# Designing a nanobody against a Tenacibaculum DUF6438 protein

The target is a DUF6438 domain-containing protein from Tenacibaculum: MKHIVLVLIAIALTSCSSSKNIKEDALLYFGKTQCLGKCPVFDMYLFEDGKVLYEGFKNVTLLGKHESKITTEEIKDIKQRLEKIDFSAKEKLTRDIPNTVLKFKGKKLIAQNNEEIKDLLILLEKIKL

The starting nanobody, numbered sequentially along its chain, is: QVQLVESGGGLVQAGGSLRLSCAASGSDDEILYMGWYRQAPGKQRELVAVISAYGDTRYADSVEGRSTISSDNAKNTVYLQLSSLKPEDTAVYYCNALILKGFRARGGKDYWGQGTQVTVSS

In silico complex, binder last:
């Protein structure tokens, strides 16, 4: 009984600390940052187990924090697409249209009109929250 | 606190050149864009030039070919070289930076400098 209680307490304390670490352990960060116009602004985190964490800030239909989950098959598809992205790709950027930010395996991409990732972004934006 | 400090403005004759500087301080967060906007009396603020964290640049048509934006990322500083200046370039020039916390939307914010006057005499 004493050892079971200590293990549960340690798991609970680790779980509280780990909420911050869970975002760092995301498979994918997908966000839209503010622009000097009327752009949607949100953060989304996708995890290996299919968990989705979302927070909408401005010019979005869904404000605040939301959670959902996608299937293992959807995660596999997204992960395979992410592995093919050229995160060193350059494109011309402007302050007047939305920035998409992707973070994957320590790599970062800023995109506005990137045709190579267009289908991936459509999949991500269709995730039910 | 984040501060953007502009310098290099002043009075210059038409056909002359100026170099504007803007240094960002007070944050260890990622600067996604730095750039220059200008506002002439009675006009809306307009883009002059912007540079991204990855070196992508964009210029307003009115200054393309006569301006160069560059950055010193180690100093969080952006420069705007203006040449072949015209009286219609007379304006207050504002530095802008979009700074992101952890390269995310949450906590991201646009900052503006106080402005520096550029006056081009004919």
């Amino acid at each position: 009984m004493k050892h079971i209680v200590l293990v549960l307490i340690a798991i609970a304390l680790t779980s509280c600390s780990s909420s911050k670490n869970i975002k760092e352990d995301a498979l994918l960060y997908f966000g839209k940052t503010q622009c000097l116009g009327k752009c949607p602004v949100f953060d989304m985190y996708l995890f290996e187990d299919g968990k989705v964490l979302y927070e909408g800030f401005k010019n979005v239909t869904l404000l605040g924090k939301h959670e959902s989950k996608i299937t293992t098959e959807e995660i596999k598809d997204i992960k395979q697409r992410l592995e093919k992205i050229d995160f060193s790709a350059k494109e011309k950027l402007t302050r007047d249209i939305p920035n998409t930010v992707l973070k994957f395996k320590g790599k970062k991409l800023i995109a506005q009109n990137n045709e190579e990732i267009k289908d991936l972004l459509i999949l991500l934006e269709k995730i039910k929250l | 606190q984040v501060q953007l400090v502009e310098s290099g403005g002043g009075l210059v004759q038409a056909g002359g050149s100026l170099r504007l500087s803007c240094a960002a301080s007070g944050s260890d967060d990622e600067i996604l864009y730095m750039g220059w906007y200008r506002q002439a009396p009675g006009k809306q603020r307009e883009l002059v030039a912007v540079i991204s964290a990855y070196g992508d640049t964009r210029y307003a048509d009115s200054v393309e070919g006569r301006s160069t934006i560059s950055s010193d990322n180690a100093k969080n500083t952006v420069y705007l070289q203006l040449s072949s200046l015209k009286p219609e370039d007379t304006a207050v020039y504002y530095c802008n930076a979009l700074i992101l916390k952890g390269f995310r939307a949450r906590g991201g914010k646009d900052y503006w400098g106080q402005g520096t006057q550029v006056t081009v005499s004919s």

All structures and binding outcomes here come from computation, and none has been measured.

## Contacts around the target's L93 and I110

Round 1 pairs D56N in CDR2 with F103G in CDR3. The binder's D56 grazes the target's E91 and L93, while its F103 lies against the target's V101, K103, K108 and I110. The pair is predicted to diminish binding sharply, so the starting design remains the incumbent. The variant has no reliable pose, and the loss could come from the missing charge, the missing ring or the combination.

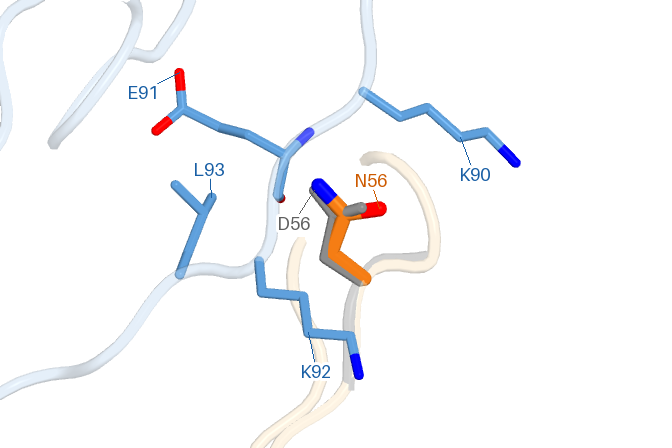
D56N beside the target's K90 to L93, with the variant laid onto the earlier pose, the old side chain gray, the new one orange and target residues blue. Dashes in these pictures mark polar contacts in a single prediction; the text follows the consensus of the predictions, so the two can differ.

Round 2 tries L32I and R104H. L32, in CDR1, rests on the target's N99 and I110, and R104, in CDR3, on the target's Y29. Predicted binding falls steeply, and both mutations are dropped. The pose shifts, leaving the binder's I32 barely in reach of the old partners and its H104 without a steady contact. Earlier branching at 32 and a shorter side chain at 104 may each fit less well.

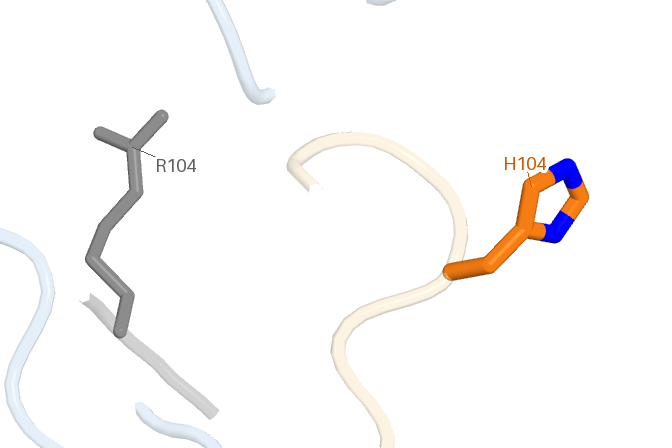
R104H, with the old binder laid onto the new pose and no target residue close enough to draw.

In round 3, S52L replaces a serine nestled against the target's L93, and G102V replaces a glycine whose backbone hydrogen-bonds to the target's K103. Together they are predicted to greatly diminish binding and are discarded. No dependable pose emerges. Both add bulk, so crowding is plausible, and valine also restricts backbone shapes that glycine allows.

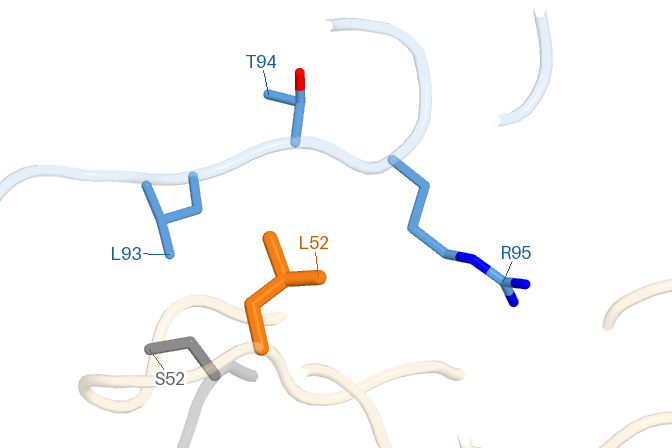
S52L beside the target's L93, T94 and R95.

Round 4 brings A53I and K109R. The binder's A53, in CDR2, has no lasting target contact, and its K109, in CDR3, only brushes the target's Q34. This pair is predicted to boost binding and becomes the incumbent. The new isoleucine just reaches the target's I110, and the arginine brushes Q34 as before. A little extra hydrophobic contact may help, but such small changes do not really explain the gain.

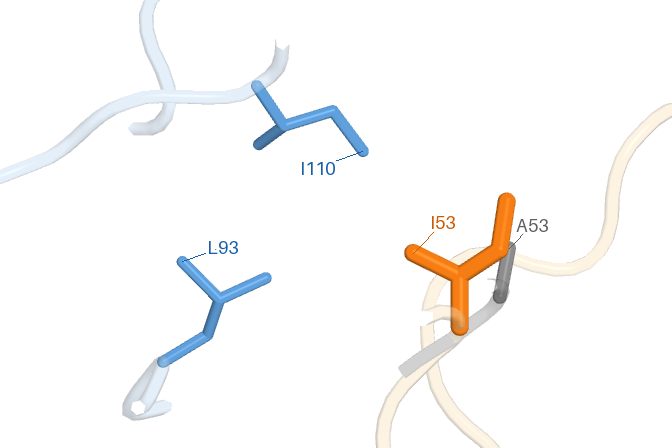
A53I near the target's L93 and I110.

Round 5 introduces two acids, T57D and F103E. The binder's T57 lightly touches the target's K92, and its F103 still covers the patch around the target's V101 and I110. The model predicts much diminished binding, and the incumbent stands. In a shifted pose, the binder's D57 has no steady partner, and its E103 lies against the target's K20, close to the like charge of E24. The binder's S52 and Y54 also lose their contacts. A carboxylate is probably ill suited to the largely nonpolar site the ring occupied.

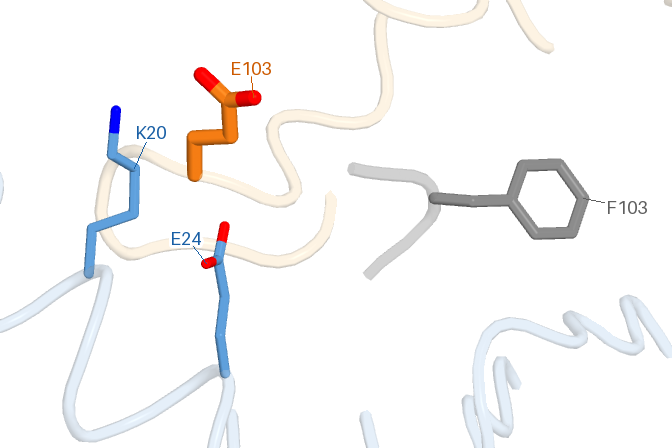
F103E near the target's K20 and E24, with the old binder laid onto the new pose.

## CDR1 and the salt bridges

Round 6 changes two CDR1 neighbors, with L32M and Y33R. The leucine sits on the target's N99 and I110. The tyrosine lies along the target's L93, T94, R95 and N99, hydrogen-bonding to N99, Q112 and the T94 backbone. A large drop in binding is predicted, and neither mutation is kept. The variant cannot be placed with confidence, though trading a flat ring for a positive charge beside the target's R95 is a likely problem.

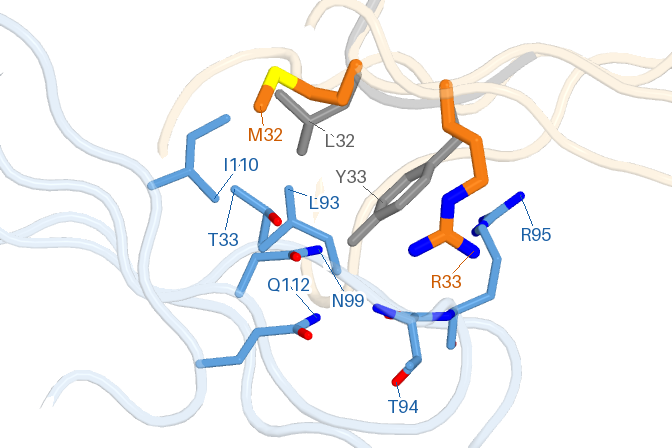
Y33R and L32M near the target's L93, R95, N99 and I110, with the variant laid onto the earlier pose.

Round 7 swaps two arginines through R58K and R106G. R58, in CDR2, forms a salt bridge with the target's D96. R106, in CDR3, forms one with the target's E55, leans on F57 and hydrogen-bonds through its backbone to D43. Predicted binding is essentially unchanged, so the incumbent stays. The lysine keeps the D96 bridge, the glycine keeps the backbone bond, and the binder's R104 gains a bridge to D43. The long side chain at 106 appears dispensable.

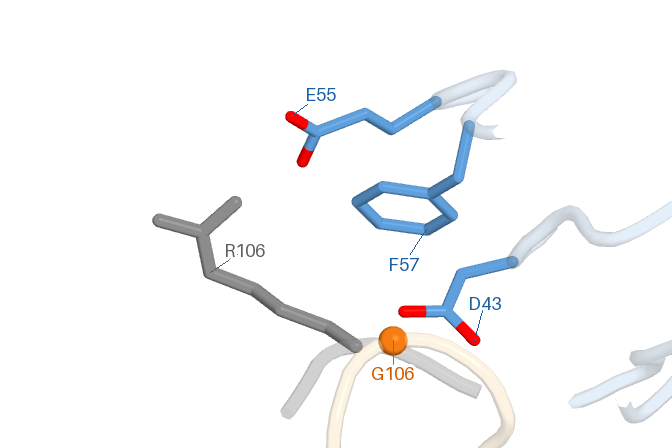
R106G beside the target's D43, E55 and F57.

In round 8, E30H and D110S remove two acids. The binder's E30 pairs with the target's K108, while its D110 pairs with the target's R95 and hydrogen-bonds to Q34. The change is predicted to diminish binding severely and is set aside. There is no trustworthy pose to inspect, but neither replacement can form a salt bridge with these basic partners, which may account for the loss.

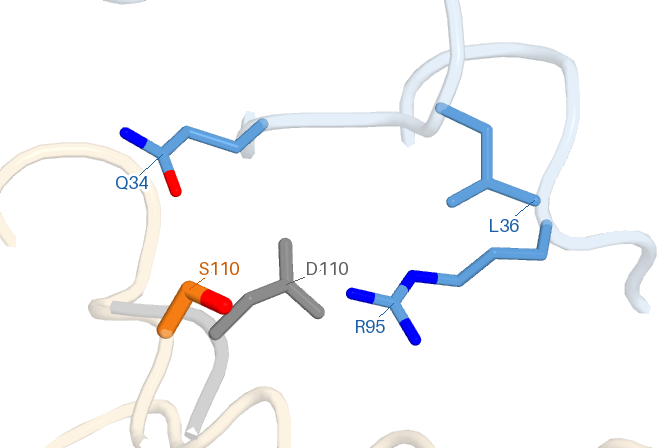
D110S near the target's Q34, L36 and R95.

Round 9 combines Y33F with R58D. The binder's Y33 lies along the target's L93 to R95, with hydrogen bonds to T94, N99 and Q112, and its R58 pairs with the target's D96. The combination is predicted to boost binding and takes over as incumbent. The phenylalanine keeps the packing on L93 to R95 without those hydrogen bonds. The aspartate sits loosely by the target's K92 and T94, and the binder's T57 gains a backbone bond to K92. The ring seems to matter more than its hydroxyl, and an acid may suit this lysine-bearing loop, though neither mutation is tested alone.

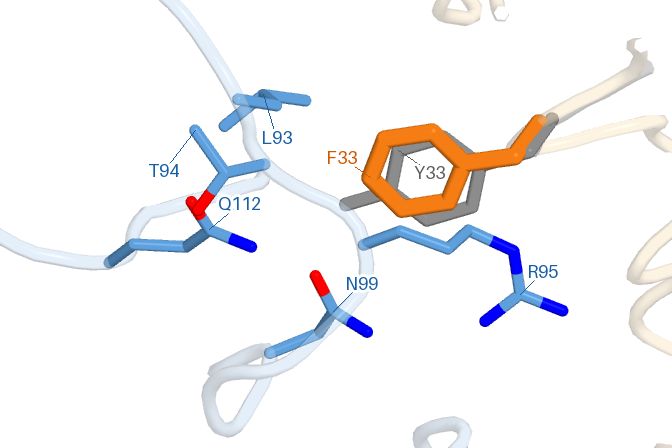
Y33F beside the target's L93, T94, R95, N99 and Q112.

## Backbone contacts in CDR3 and CDR2

Round 10 tests E30Y and A105Q. The binder's E30 bridges to the target's K108. Its A105 tucks against the target's T33, F42 and F57 and makes backbone hydrogen bonds to Y29 and D43. Binding is predicted to be far weaker, and the incumbent is retained. The tyrosine touches K108 without a charge to pair with it, and the glutamine only rests on Y29, with both backbone bonds gone. The site at 105 may be too tight for a longer side chain.

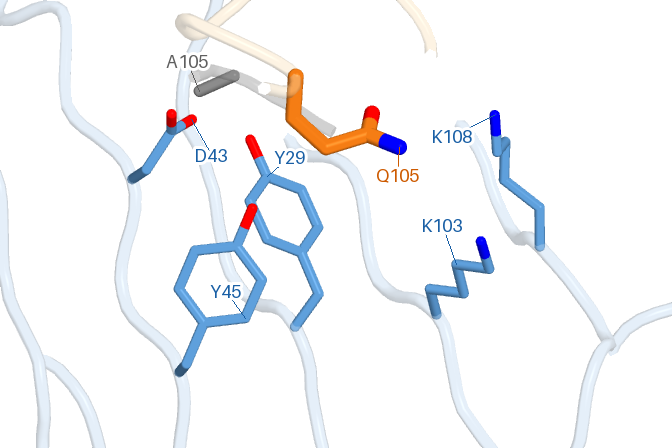
A105Q near the target's Y29, D43 and Y45, with the old binder laid onto the new pose.

Round 11 makes Y54F and R106P. Y54, in CDR2, contacts the target's K90, L93 and I110 and hydrogen-bonds to the I110 backbone. The binder's R106 engages the target's D43, E55 and F57. These mutations are predicted to diminish binding heavily and go no further. The phenylalanine preserves the packing but loses the hydrogen bond. Proline still touches F57 but has no backbone NH to offer D43, which now bonds to the binder's G107. Since glycine was tolerated at 106, the backbone change is more suspect than the lost arginine, and the missing hydroxyl at 54 may contribute too.

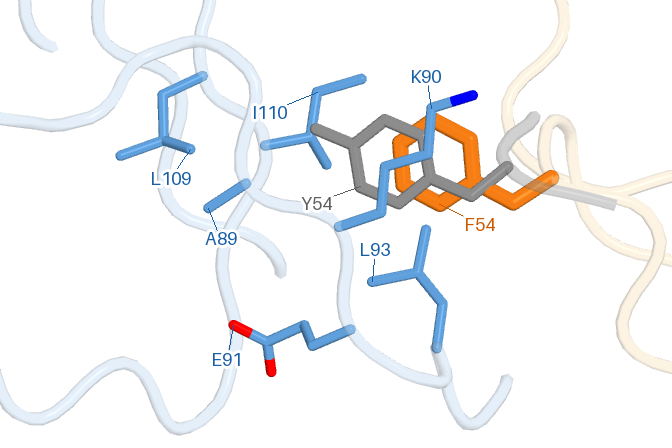
Y54F beside the target's K90, L93 and I110.

Round 12 joins D56T to A105G. The binder's D56 now rests on the target's K92 and hydrogen-bonds to the L93 backbone, while its A105 fills the niche by the target's T33, F42 and F57. The prediction is a steep fall in binding, so both are left behind. Threonine keeps the contacts at 56, though without the charge. Glycine loses the backbone bonds at 105 and only skims the target's K23, D43, E55 and F57. With both larger and smaller replacements losing those bonds, alanine looks like the size that seats this loop.

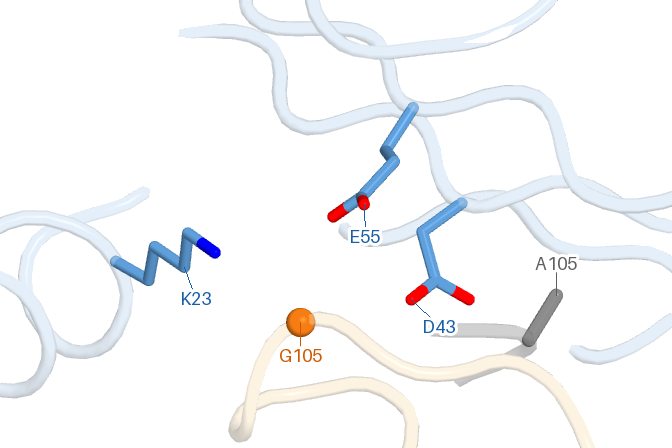
A105G near the target's K23, D43 and E55, with the old binder laid onto the new pose.

Round 13 tries T57I and R109H. The binder's T57 makes a backbone hydrogen bond to the target's K92, and its R109 grazes the target's Q34. The pair is predicted to leave binding about level and is not adopted. Both new residues touch those partners only lightly, while the binder's D58 gains a salt bridge to K92. That bridge may offset the lost backbone bond.

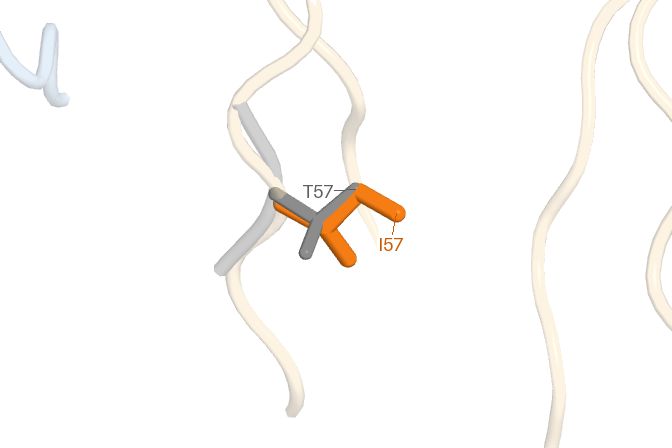
T57I, with no target residue close enough to draw.

## The aromatic positions and their neighbors

Round 14 pairs F103G with R106S. The binder's F103 covers the target's V101, K103, K108 and I110, with a backbone bond to K103, and its R106 contacts the target's D43, E55 and F57. Together the mutations are predicted to boost binding, giving a new incumbent. Glycine retains the bond to K103. Serine keeps the backbone bond to D43 and the F57 contact, and adds a side-chain hydrogen bond to D43. The binder's E30 gains a bridge to the target's K103, perhaps using space the ring vacated, and its framework Y37 bonds to the target's R95. F103G also appeared in round 1, so either D56N caused that predicted loss or the glycine's effect depends on the surrounding sequence.

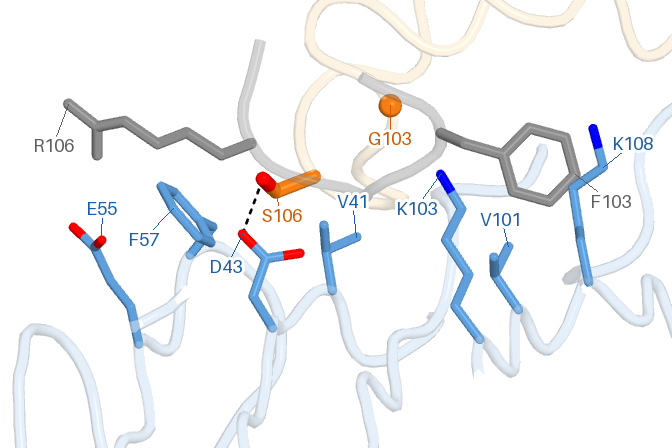
R106S and F103G near the target's D43, E55, F57, V101, K103 and K108.

In round 15, F33Y restores a hydroxyl to the ring lying on the target's L93 to R95. Y54V removes the ring that spans the target's K90, L93 and I110 and bonds to the I110 backbone. Much diminished binding is predicted, and the incumbent holds. The binder's Y33 regains its hydrogen bonds, but its V54 reaches only L93, and its E30 loses the bridge to the target's K103. Earlier incumbents tolerated tyrosine at 33, so the valine is the likelier cause.

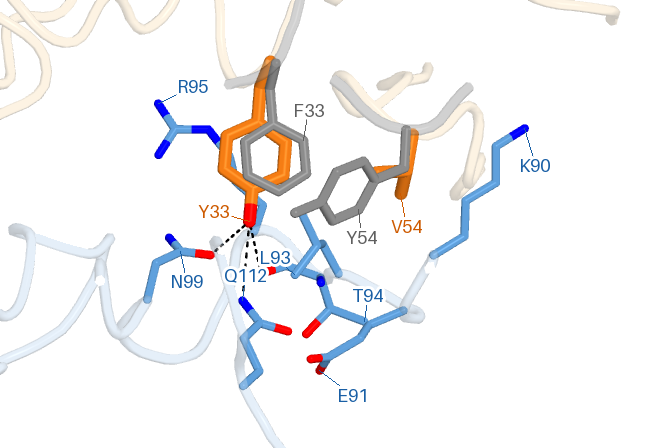
F33Y and Y54V near the target's K90, L93, T94, R95, N99 and Q112.

Round 16 makes D58E and L100Q. The binder's D58 is by now paired with the target's K92, and its L100, in CDR3, rests on the target's V101. This variant is predicted to diminish binding sharply and is not kept. The longer glutamate leaves K92 for the target's T94 and the R95 backbone, while glutamine makes only glancing contacts around V101. The binder's E30 again loses its bridge to the target's K103. A polar amide probably replaces leucine poorly here, though the displaced acid may share the blame.

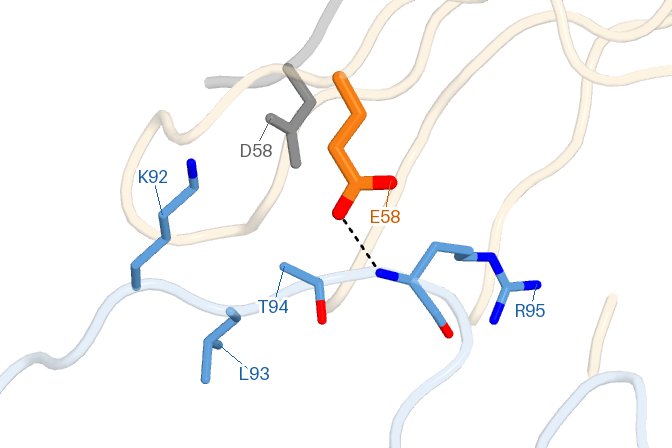
D58E beside the target's K92, L93, T94 and R95.

## What the target wants

The best design comes from round 14 and carries Y33F, A53I, R58D, F103G, R106S and K109R: QVQLVESGGGLVQAGGSLRLSCAASGSDDEILFMGWYRQAPGKQRELVAVISIYGDTDYADSVEGRSTISSDNAKNTVYLQLSSLKPEDTAVYYCNALILKGGRASGGRDYWGQGTQVTVSS

It is predicted to bind far better than the starting nanobody, and its interface is modelled with confidence.

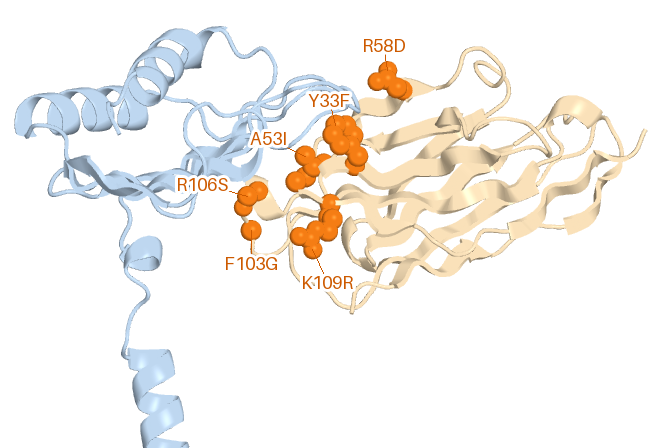
The whole final complex, with the target pale blue, the binder pale orange and side chains that differ from the start shown as orange spheres.

Because the mutations came in pairs, preferences at single positions are inferences. On the target's nonpolar surface, the predictions favor a binder with leucine at 32 against I110, phenylalanine at 33 along L93 to R95, and leucine at 100 on V101. They also favor tyrosine at 54, which both packs and bonds to the target's I110 backbone.

The target's basic residues are best met by acids. The binder's E30 pairs with the target's K103 and K108, its D56 and D58 with K92, and its D110 with R95.

Along the target's strands, the predictions favor small CDR3 residues that let the backbone approach: glycine at 102, alanine at 105 and serine at 106. Glycine at 103 does well alongside that serine, and the binder's R104 supplies a salt bridge to the target's D43.

The changes to avoid, according to the predictions, are added bulk at binder positions 52 and 102, resizing 105, proline at 106, arginine at 33, glutamate at 103, and loss of the tyrosine at 54 or the acids at 30, 56 and 110.